Sequence variants of a minibinder against a phosphotyrosine protein phosphatase domain

The target was a phosphotyrosine protein phosphatase I domain-containing protein from Paenibacillaceae.

Target sequence: MSKERALQVYFLCGQNRCRSQMAEAFAKHYGDPGIIVDSAGLDPSPLHFLTVEAMKEIGIDVSVQTSKRIDMKVFLSATVIVKLCEDIQEKCPIVPFGIRNEQWNIQDPLAQEVPSIQDVRKARDEIKHKVIHLLQQYQAYNSPT

Starting minibinder sequence: MTEEEYRALLERGMTDEEREYYAYYFAYDSYLRAGYSPENEFVAEIKREMDEAKRRLEAARRQ

Predicted complex (target, then binder):
């Protein structure tokens, strides 16, 4: 009756090297210490150096974060699963009843042949806004002092 | 598992081990009913977790 699950959010992307990594970092940075945050990809690739650079510009160190495959134990334990990109829909497992499924469809900032830091900054700022909004919906936003 | 069996579990309350096992069991069953192959990598992973949870449940019941 008064039992509320702690927020457990799982951010999913194709490669887990940019968008989902920034989302994880924002949720960890702005969220209550008791929330559980993770990210994963269908075909993980190493964390991109532009991801690290763009986050460092705003004082968040993501260099220690890792890229990894979707773990079904984490997936099934989530309160909410957030898909940051459209291209994973066919291969991502169907989200079971009882888990909130959000689709953010953030444009891939690394899609161009030579990616620009400006594209990564744009995705970063959009993702920051969406993460803060999500945390507020779950009353888990820890306002910076 | 039948609807009657499930309803009986809800009425008496589930232990942590029962809750874990049946969560994986229902997830596994729902993916199979949705048309996923048992050889799908995600479905196979759930099966492994379900089997591990079943072993933990059986161990808990022996105490």

All structures and effects described here were computed by a prediction model, not measured, and real binding may differ.

The first mutant changed Ala27 to Glu in the binder's second helix, and it was predicted to destabilize the complex severely. The alanine methyl had rested against target Leu76, whereas with glutamate the binder could not be placed reliably. A longer, charged side chain probably had neither room nor enough water beside that leucine. The starting design remained the parent sequence.

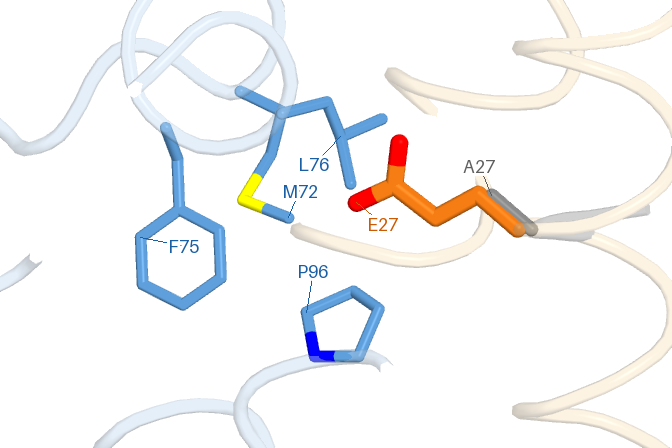
Ala27 to Glu, laid onto the earlier pose, with the old side chain in gray, the new one in orange, and target Met72, Phe75, Leu76 and Pro96 in blue. Dashes in these pictures mark polar contacts in a single prediction; the description keeps to bonds found in a majority of the models.

Ala23 to Arg together with Glu49 to Tyr was expected to enhance affinity greatly. In the third helix, Tyr49 lay against target Lys73 as the glutamate had, and added a hydrogen bond to target Asp71. In the second helix, Arg23 grazed target Leu76 and Ser77, where alanine had made no consistent contact. The tyrosine offered the more obvious explanation, but the two mutations were not tested separately. Both entered the parent sequence.

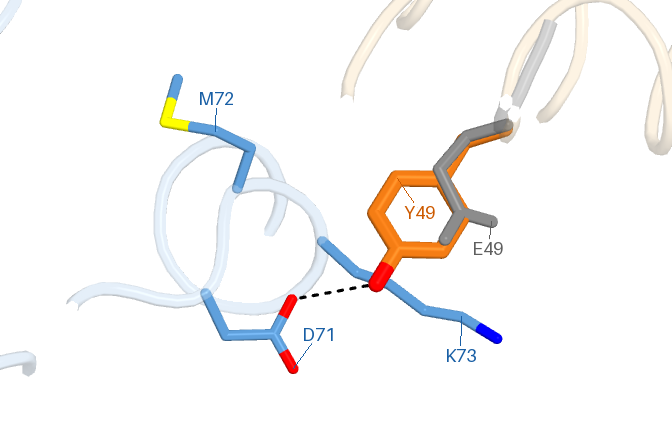
Glu49 to Tyr, with target Asp71, Met72 and Lys73.

Changing Glu3 to Gln in the first helix left predicted binding essentially unchanged. The glutamate had only brushed target Phe97 and the glutamine found no lasting partner, so there seemed to be little to lose by removing the charge. The parent sequence kept Glu3.

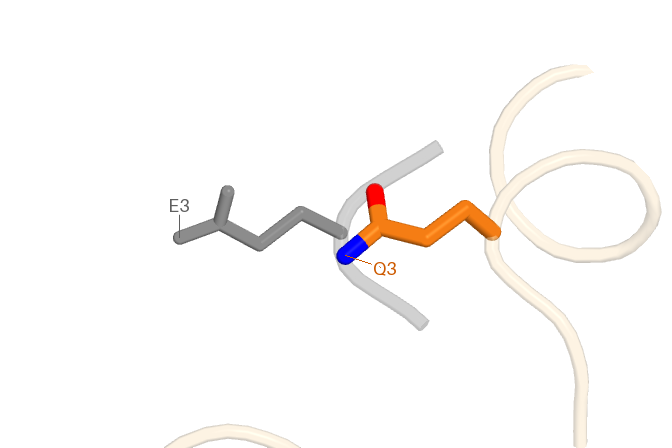
Glu3 to Gln, with the old binder laid onto the new pose and no target residue near enough to draw.

Phe42 to Trp, in the third helix, was predicted to weaken binding. The phenyl ring had sat in a hydrophobic patch formed by target Leu42, Ile70, Met72 and Pro93. The indole lost Ile70 while keeping the others, which suggested that the larger ring could not seat itself in the same way. Phenylalanine was retained.

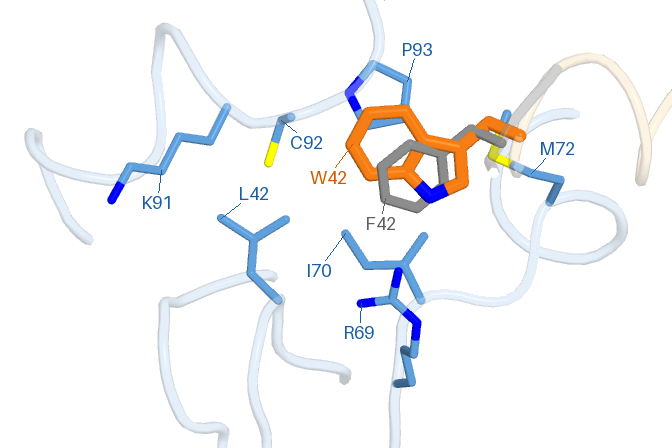
Phe42 to Trp, among target residues including Leu42, Ile70, Met72 and Pro93.

The next mutant combined Tyr31 to Phe with Ile46 to Phe, and a large reduction in affinity was expected. In the parent sequence, Tyr31 of the second helix leaned on target Met72, Pro93 and Ile94 and hydrogen bonded to the Ile94 backbone, while Ile46 of the third helix covered target Met72 and Leu76. The mutant gave no trustworthy model of the complex and was set aside. Loss of the hydroxyl, crowding by the new ring at position 46, or both could have been responsible.

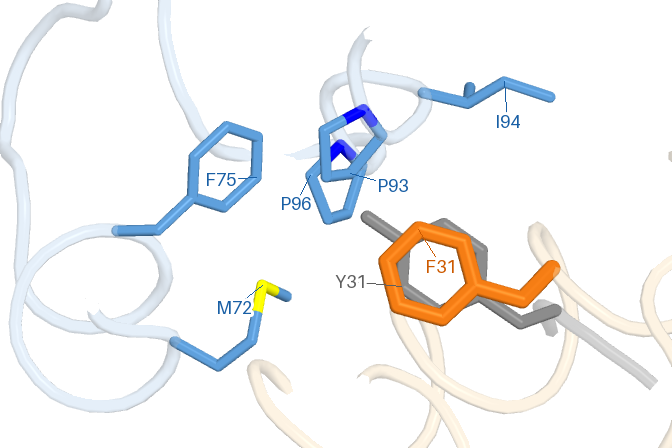
Tyr31 to Phe, with target Met72, Phe75, Pro93, Ile94 and Pro96.

Pairing Arg7 to Val with Phe42 to Leu was predicted to destabilize the complex markedly. Binder Arg7, in the first helix, had lain against target Phe97, and binder Phe42 had filled the patch around target Ile70 and Met72. With both shortened, the binder's position became uncertain. Each replacement may have fallen short of its partners, although their shares of the loss could not be separated. Neither was kept.

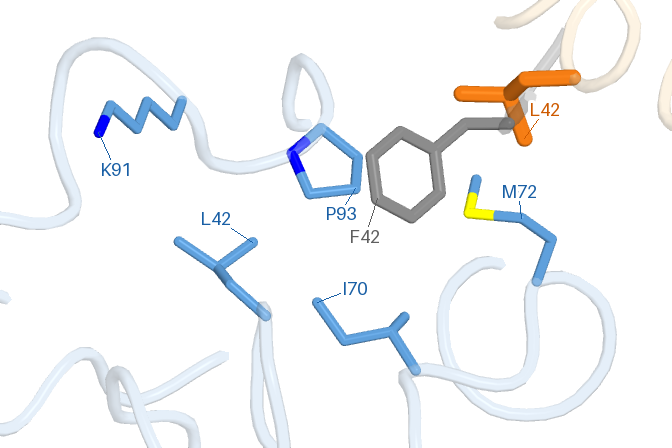
Binder Phe42 to Leu, with the target's Leu42, Ile70, Met72, Lys91 and Pro93.

With Phe42 to Tyr, affinity was expected to stay about the same. The ring still met target Ile70, Met72 and Pro93, though no longer target Leu42. The site apparently tolerated a hydroxyl on a ring of the same size, but with no clear gain the parent sequence stayed as it was.

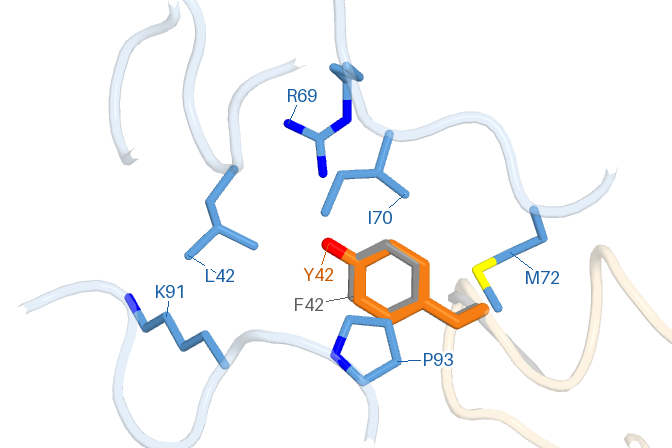
Phe42 to Tyr, surrounded by target Leu42, Arg69, Ile70, Met72, Lys91 and Pro93.

Phe42 to Ile was predicted to weaken binding sharply. Of the patch that phenylalanine had covered, isoleucine reached only target Met72, and faintly. The binder shifted, bringing its Tyr6 onto target Phe97 and its Ala27 and Ser30 onto target Pro96. In exchange, binder Tyr31 left target Met72 and Pro93, and binder Tyr36 lost its hydrogen bond to the target Ile94 backbone. Hydrophobicity alone thus seemed insufficient, and the flat ring, which was retained, probably helped hold the whole interface in register.

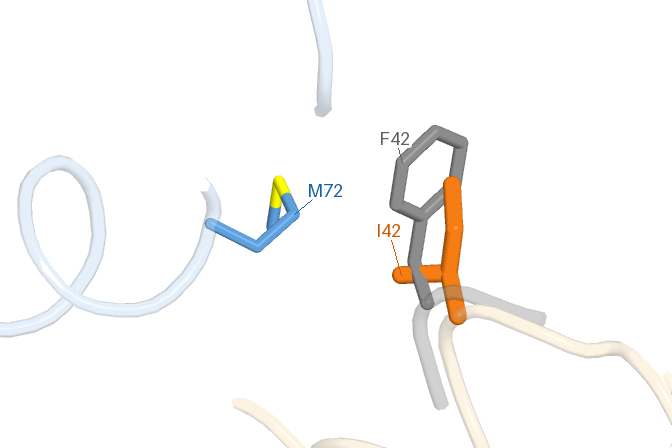
Phe42 to Ile beside target Met72, with the old binder laid onto the new pose.

Mutating Arg7 to Phe was expected to reduce affinity substantially. One might have imagined the new ring stacking on target Phe97, the arginine's partner, but no dependable binding arrangement emerged. Arginine's flexible reach, or the attraction of its positive charge to an aromatic face, may have mattered. The mutant was dropped.

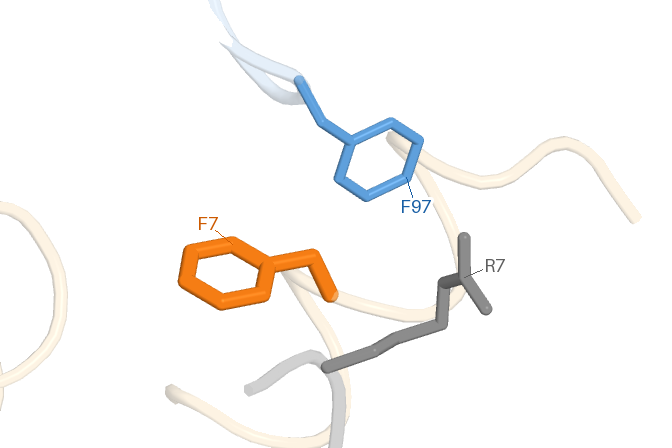
Arg7 to Phe, with target Phe97.

At the same position, Arg7 to Trp was predicted to destabilize the complex. Tryptophan did not maintain the arginine's contact with target Phe97, again suggesting that a rigid ring was a poor substitute here. The contacts did not explain why it cost less than phenylalanine. Arg7 stayed in the parent sequence.

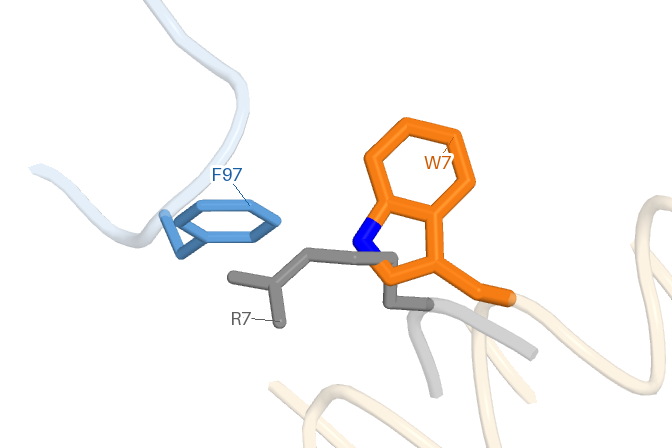
Arg7 to Trp, with target Phe97.

Tyr25 to Lys, in the second helix, was predicted to strengthen binding. Neither residue engaged the target consistently, so the interface offered no direct explanation. Lysine generally favors helices and is well suited to water, and it may have helped the binder's own fold. Lys25 joined Arg23 and Tyr49 in the parent sequence.

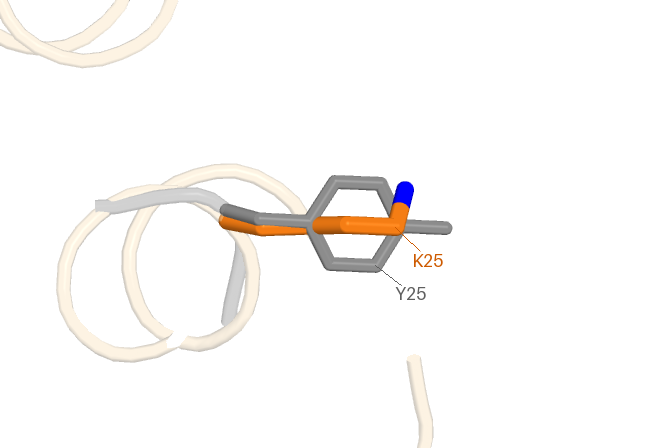
Tyr25 to Lys, with no target residue close enough to be shown.

A mutant carrying Ala34 to Phe and Tyr49 to Thr was expected to have much lower affinity. In the second helix, Phe34 settled against target Ile94, which alanine had only skimmed. Thr49 still touched target Lys73 but lacked the hydrogen bond to target Asp71, presumably because its hydroxyl sat too near the binder's backbone to reach. That loss was a plausible cause, though a penalty from the bulkier Phe34 could not be excluded. Neither mutation was carried forward.

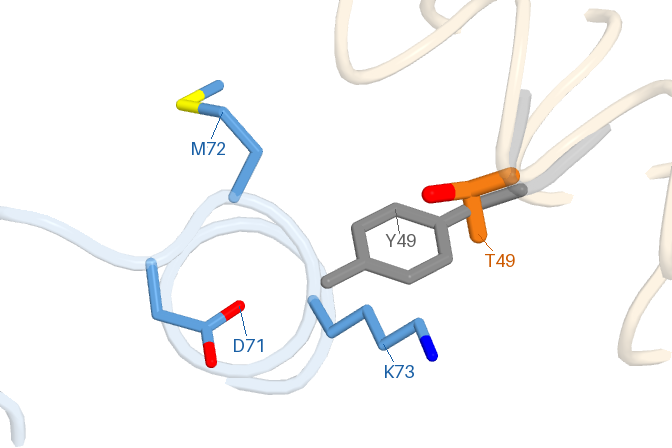
Tyr49 to Thr, with target Asp71, Met72 and Lys73.

Changing Ile46 to Thr was predicted to stabilize the complex. Threonine kept the isoleucine's contact with target Leu76 and gave up the one with target Met72, against which binder Tyr49 now packed. The smaller side chain may have let the tyrosine, one helical turn away, close in on the methionine. Thr46 became part of the parent sequence.

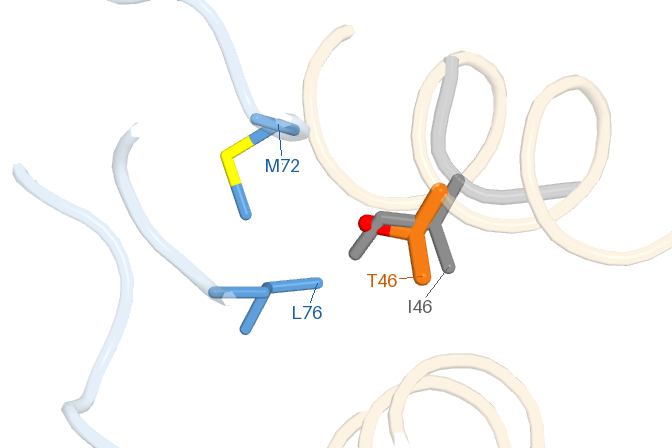
Ile46 to Thr, with target Met72 and Leu76.

For Tyr36 to Val combined with Glu45 to Val, the prediction was much weaker binding. Both original residues had hydrogen bonded to the target backbone, Tyr36 from a loop to Ile94, and Glu45 from the third helix to Met72. Valine side chains could make neither bond, although Val45 still rested on the methionine and Val36 just reached the isoleucine. Elsewhere, binder Tyr31 lost target Pro93, binder Thr46 lost target Leu76, and binder Tyr49 lost its bond to target Asp71, while binder Arg23 gained packing against target Ser77. The interface appeared to have loosened broadly, and the pair was not kept.

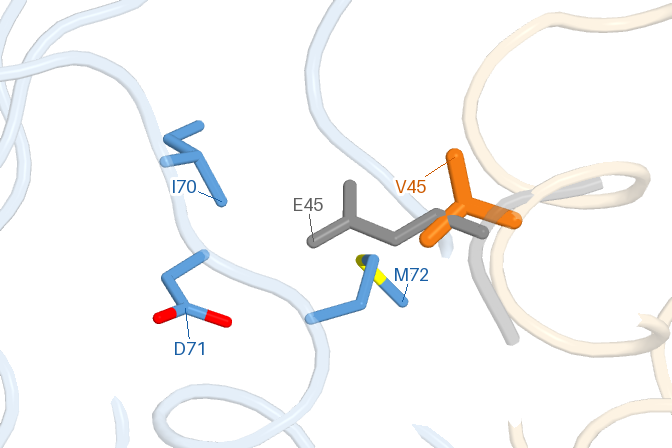
Glu45 to Val, with target Ile70, Asp71 and Met72.

Glu3 to Arg was expected neither to enhance nor to reduce affinity appreciably. In the current parent sequence Glu3 lay against target Phe97, and arginine did likewise. Since removing and reversing the charge had both made little difference, charge at this position seemed unimportant. The glutamate was left in place.

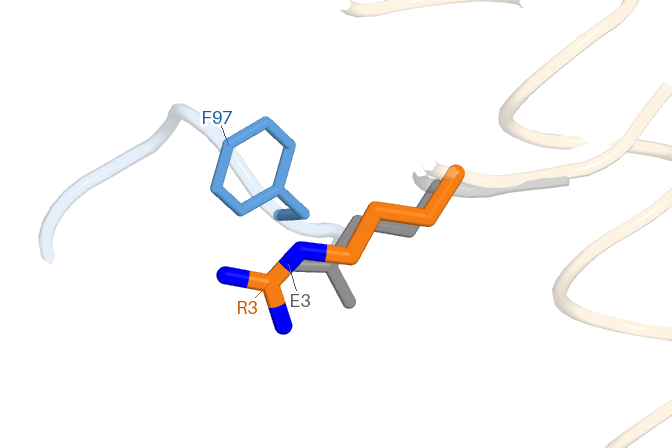
Glu3 to Arg, with target Phe97.

Together, Tyr24 to Trp and Tyr31 to Leu were predicted to destabilize the complex strongly. In the second helix, Trp24 kept the tyrosine's contacts with target Lys73 and Leu76 and added Met72. Leu31 lost target Met72 and the backbone hydrogen bond, and made only glancing contact with target Pro93 and Ile94. Binder Tyr49 also let go of target Asp71 and Met72. New packing of binder Ala34 against target Ile94 and a bond from binder Tyr36 to the target Cys92 backbone did not compensate, and the parent sequence was unchanged. Both mutants lacking Tyr31 had now fared poorly, which implicated that residue, although each carried a second mutation.

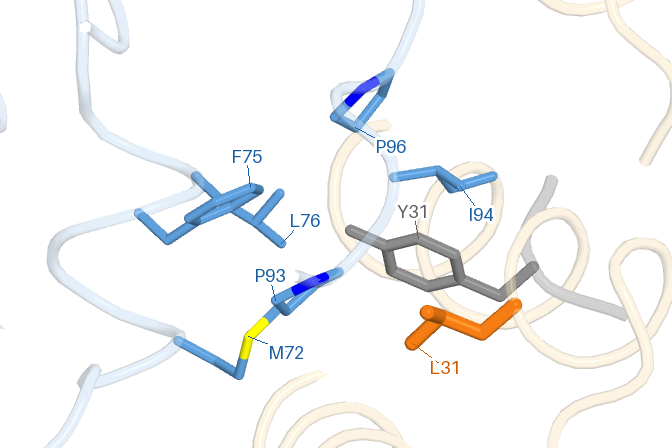
Tyr31 to Leu, with target Met72, Phe75, Leu76, Pro93, Ile94 and Pro96.

Glu3 to Leu with Glu45 to Leu was expected to reduce affinity greatly. Leu3 preserved the contact with target Phe97, and binder Arg23 gained one with target Ser77. Leu45 still lay on target Met72 but could not bond to its backbone. Given the tolerance of position 3 to other residues, position 45 was the likelier cause, though it was not isolated. The glutamate's hydrogen bond may have been worth more than relief from the nearby negative charge of target Asp71. Neither mutation was adopted.

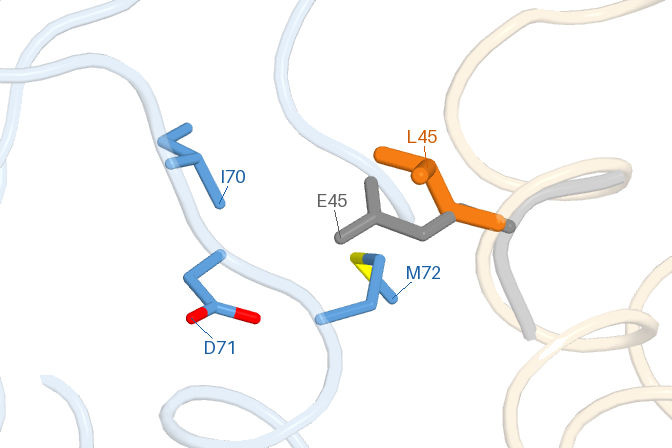
Glu45 to Leu, with target Ile70, Asp71 and Met72.

The best design of the series carried Ala23 to Arg, Tyr25 to Lys, Ile46 to Thr and Glu49 to Tyr. It was predicted to bind far more strongly than the starting design, and its interface was modelled with confidence.

Final sequence: MTEEEYRALLERGMTDEEREYYRYKFAYDSYLRAGYSPENEFVAETKRYMDEAKRRLEAARRQ

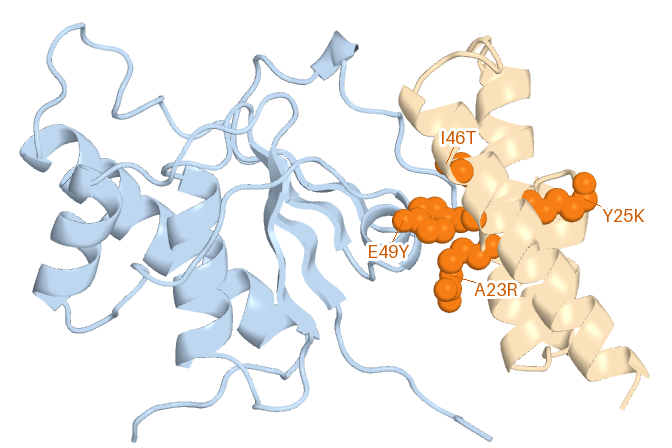
The whole final complex, with the target in pale blue, the binder in pale orange, and side chains that differ from the start as orange spheres.

Overall, the predictions favored a binder that covered the hydrophobic surface around target Met72, Leu76, Pro93 and Ile94 while hydrogen bonding to the exposed backbone. Binder position 42 did best with Phe or Tyr, and position 7 with arginine against target Phe97. Evidence from double mutants supported keeping binder Tyr31 and Tyr36 for the target Ile94 backbone, Glu45 for the target Met72 backbone, and Tyr49 for target Asp71. Facing target Leu76, the small Ala27 and Thr46 were preferred, as was Lys25 away from the interface. The final model also placed binder Arg23 and Tyr24 on target Leu76, binder Phe26 on target Pro96 and Phe97, and binder Glu41 in a salt bridge with target Arg69, though none of these was tested alone.

The predictions disfavored glutamate at binder position 27, Phe or Trp at 7, and Ile or Trp at 42, while position 3 accepted either charge. They also argued against trading hydrogen-bonding side chains at 31, 36 and 45 for purely hydrophobic ones, even where new contacts appeared elsewhere.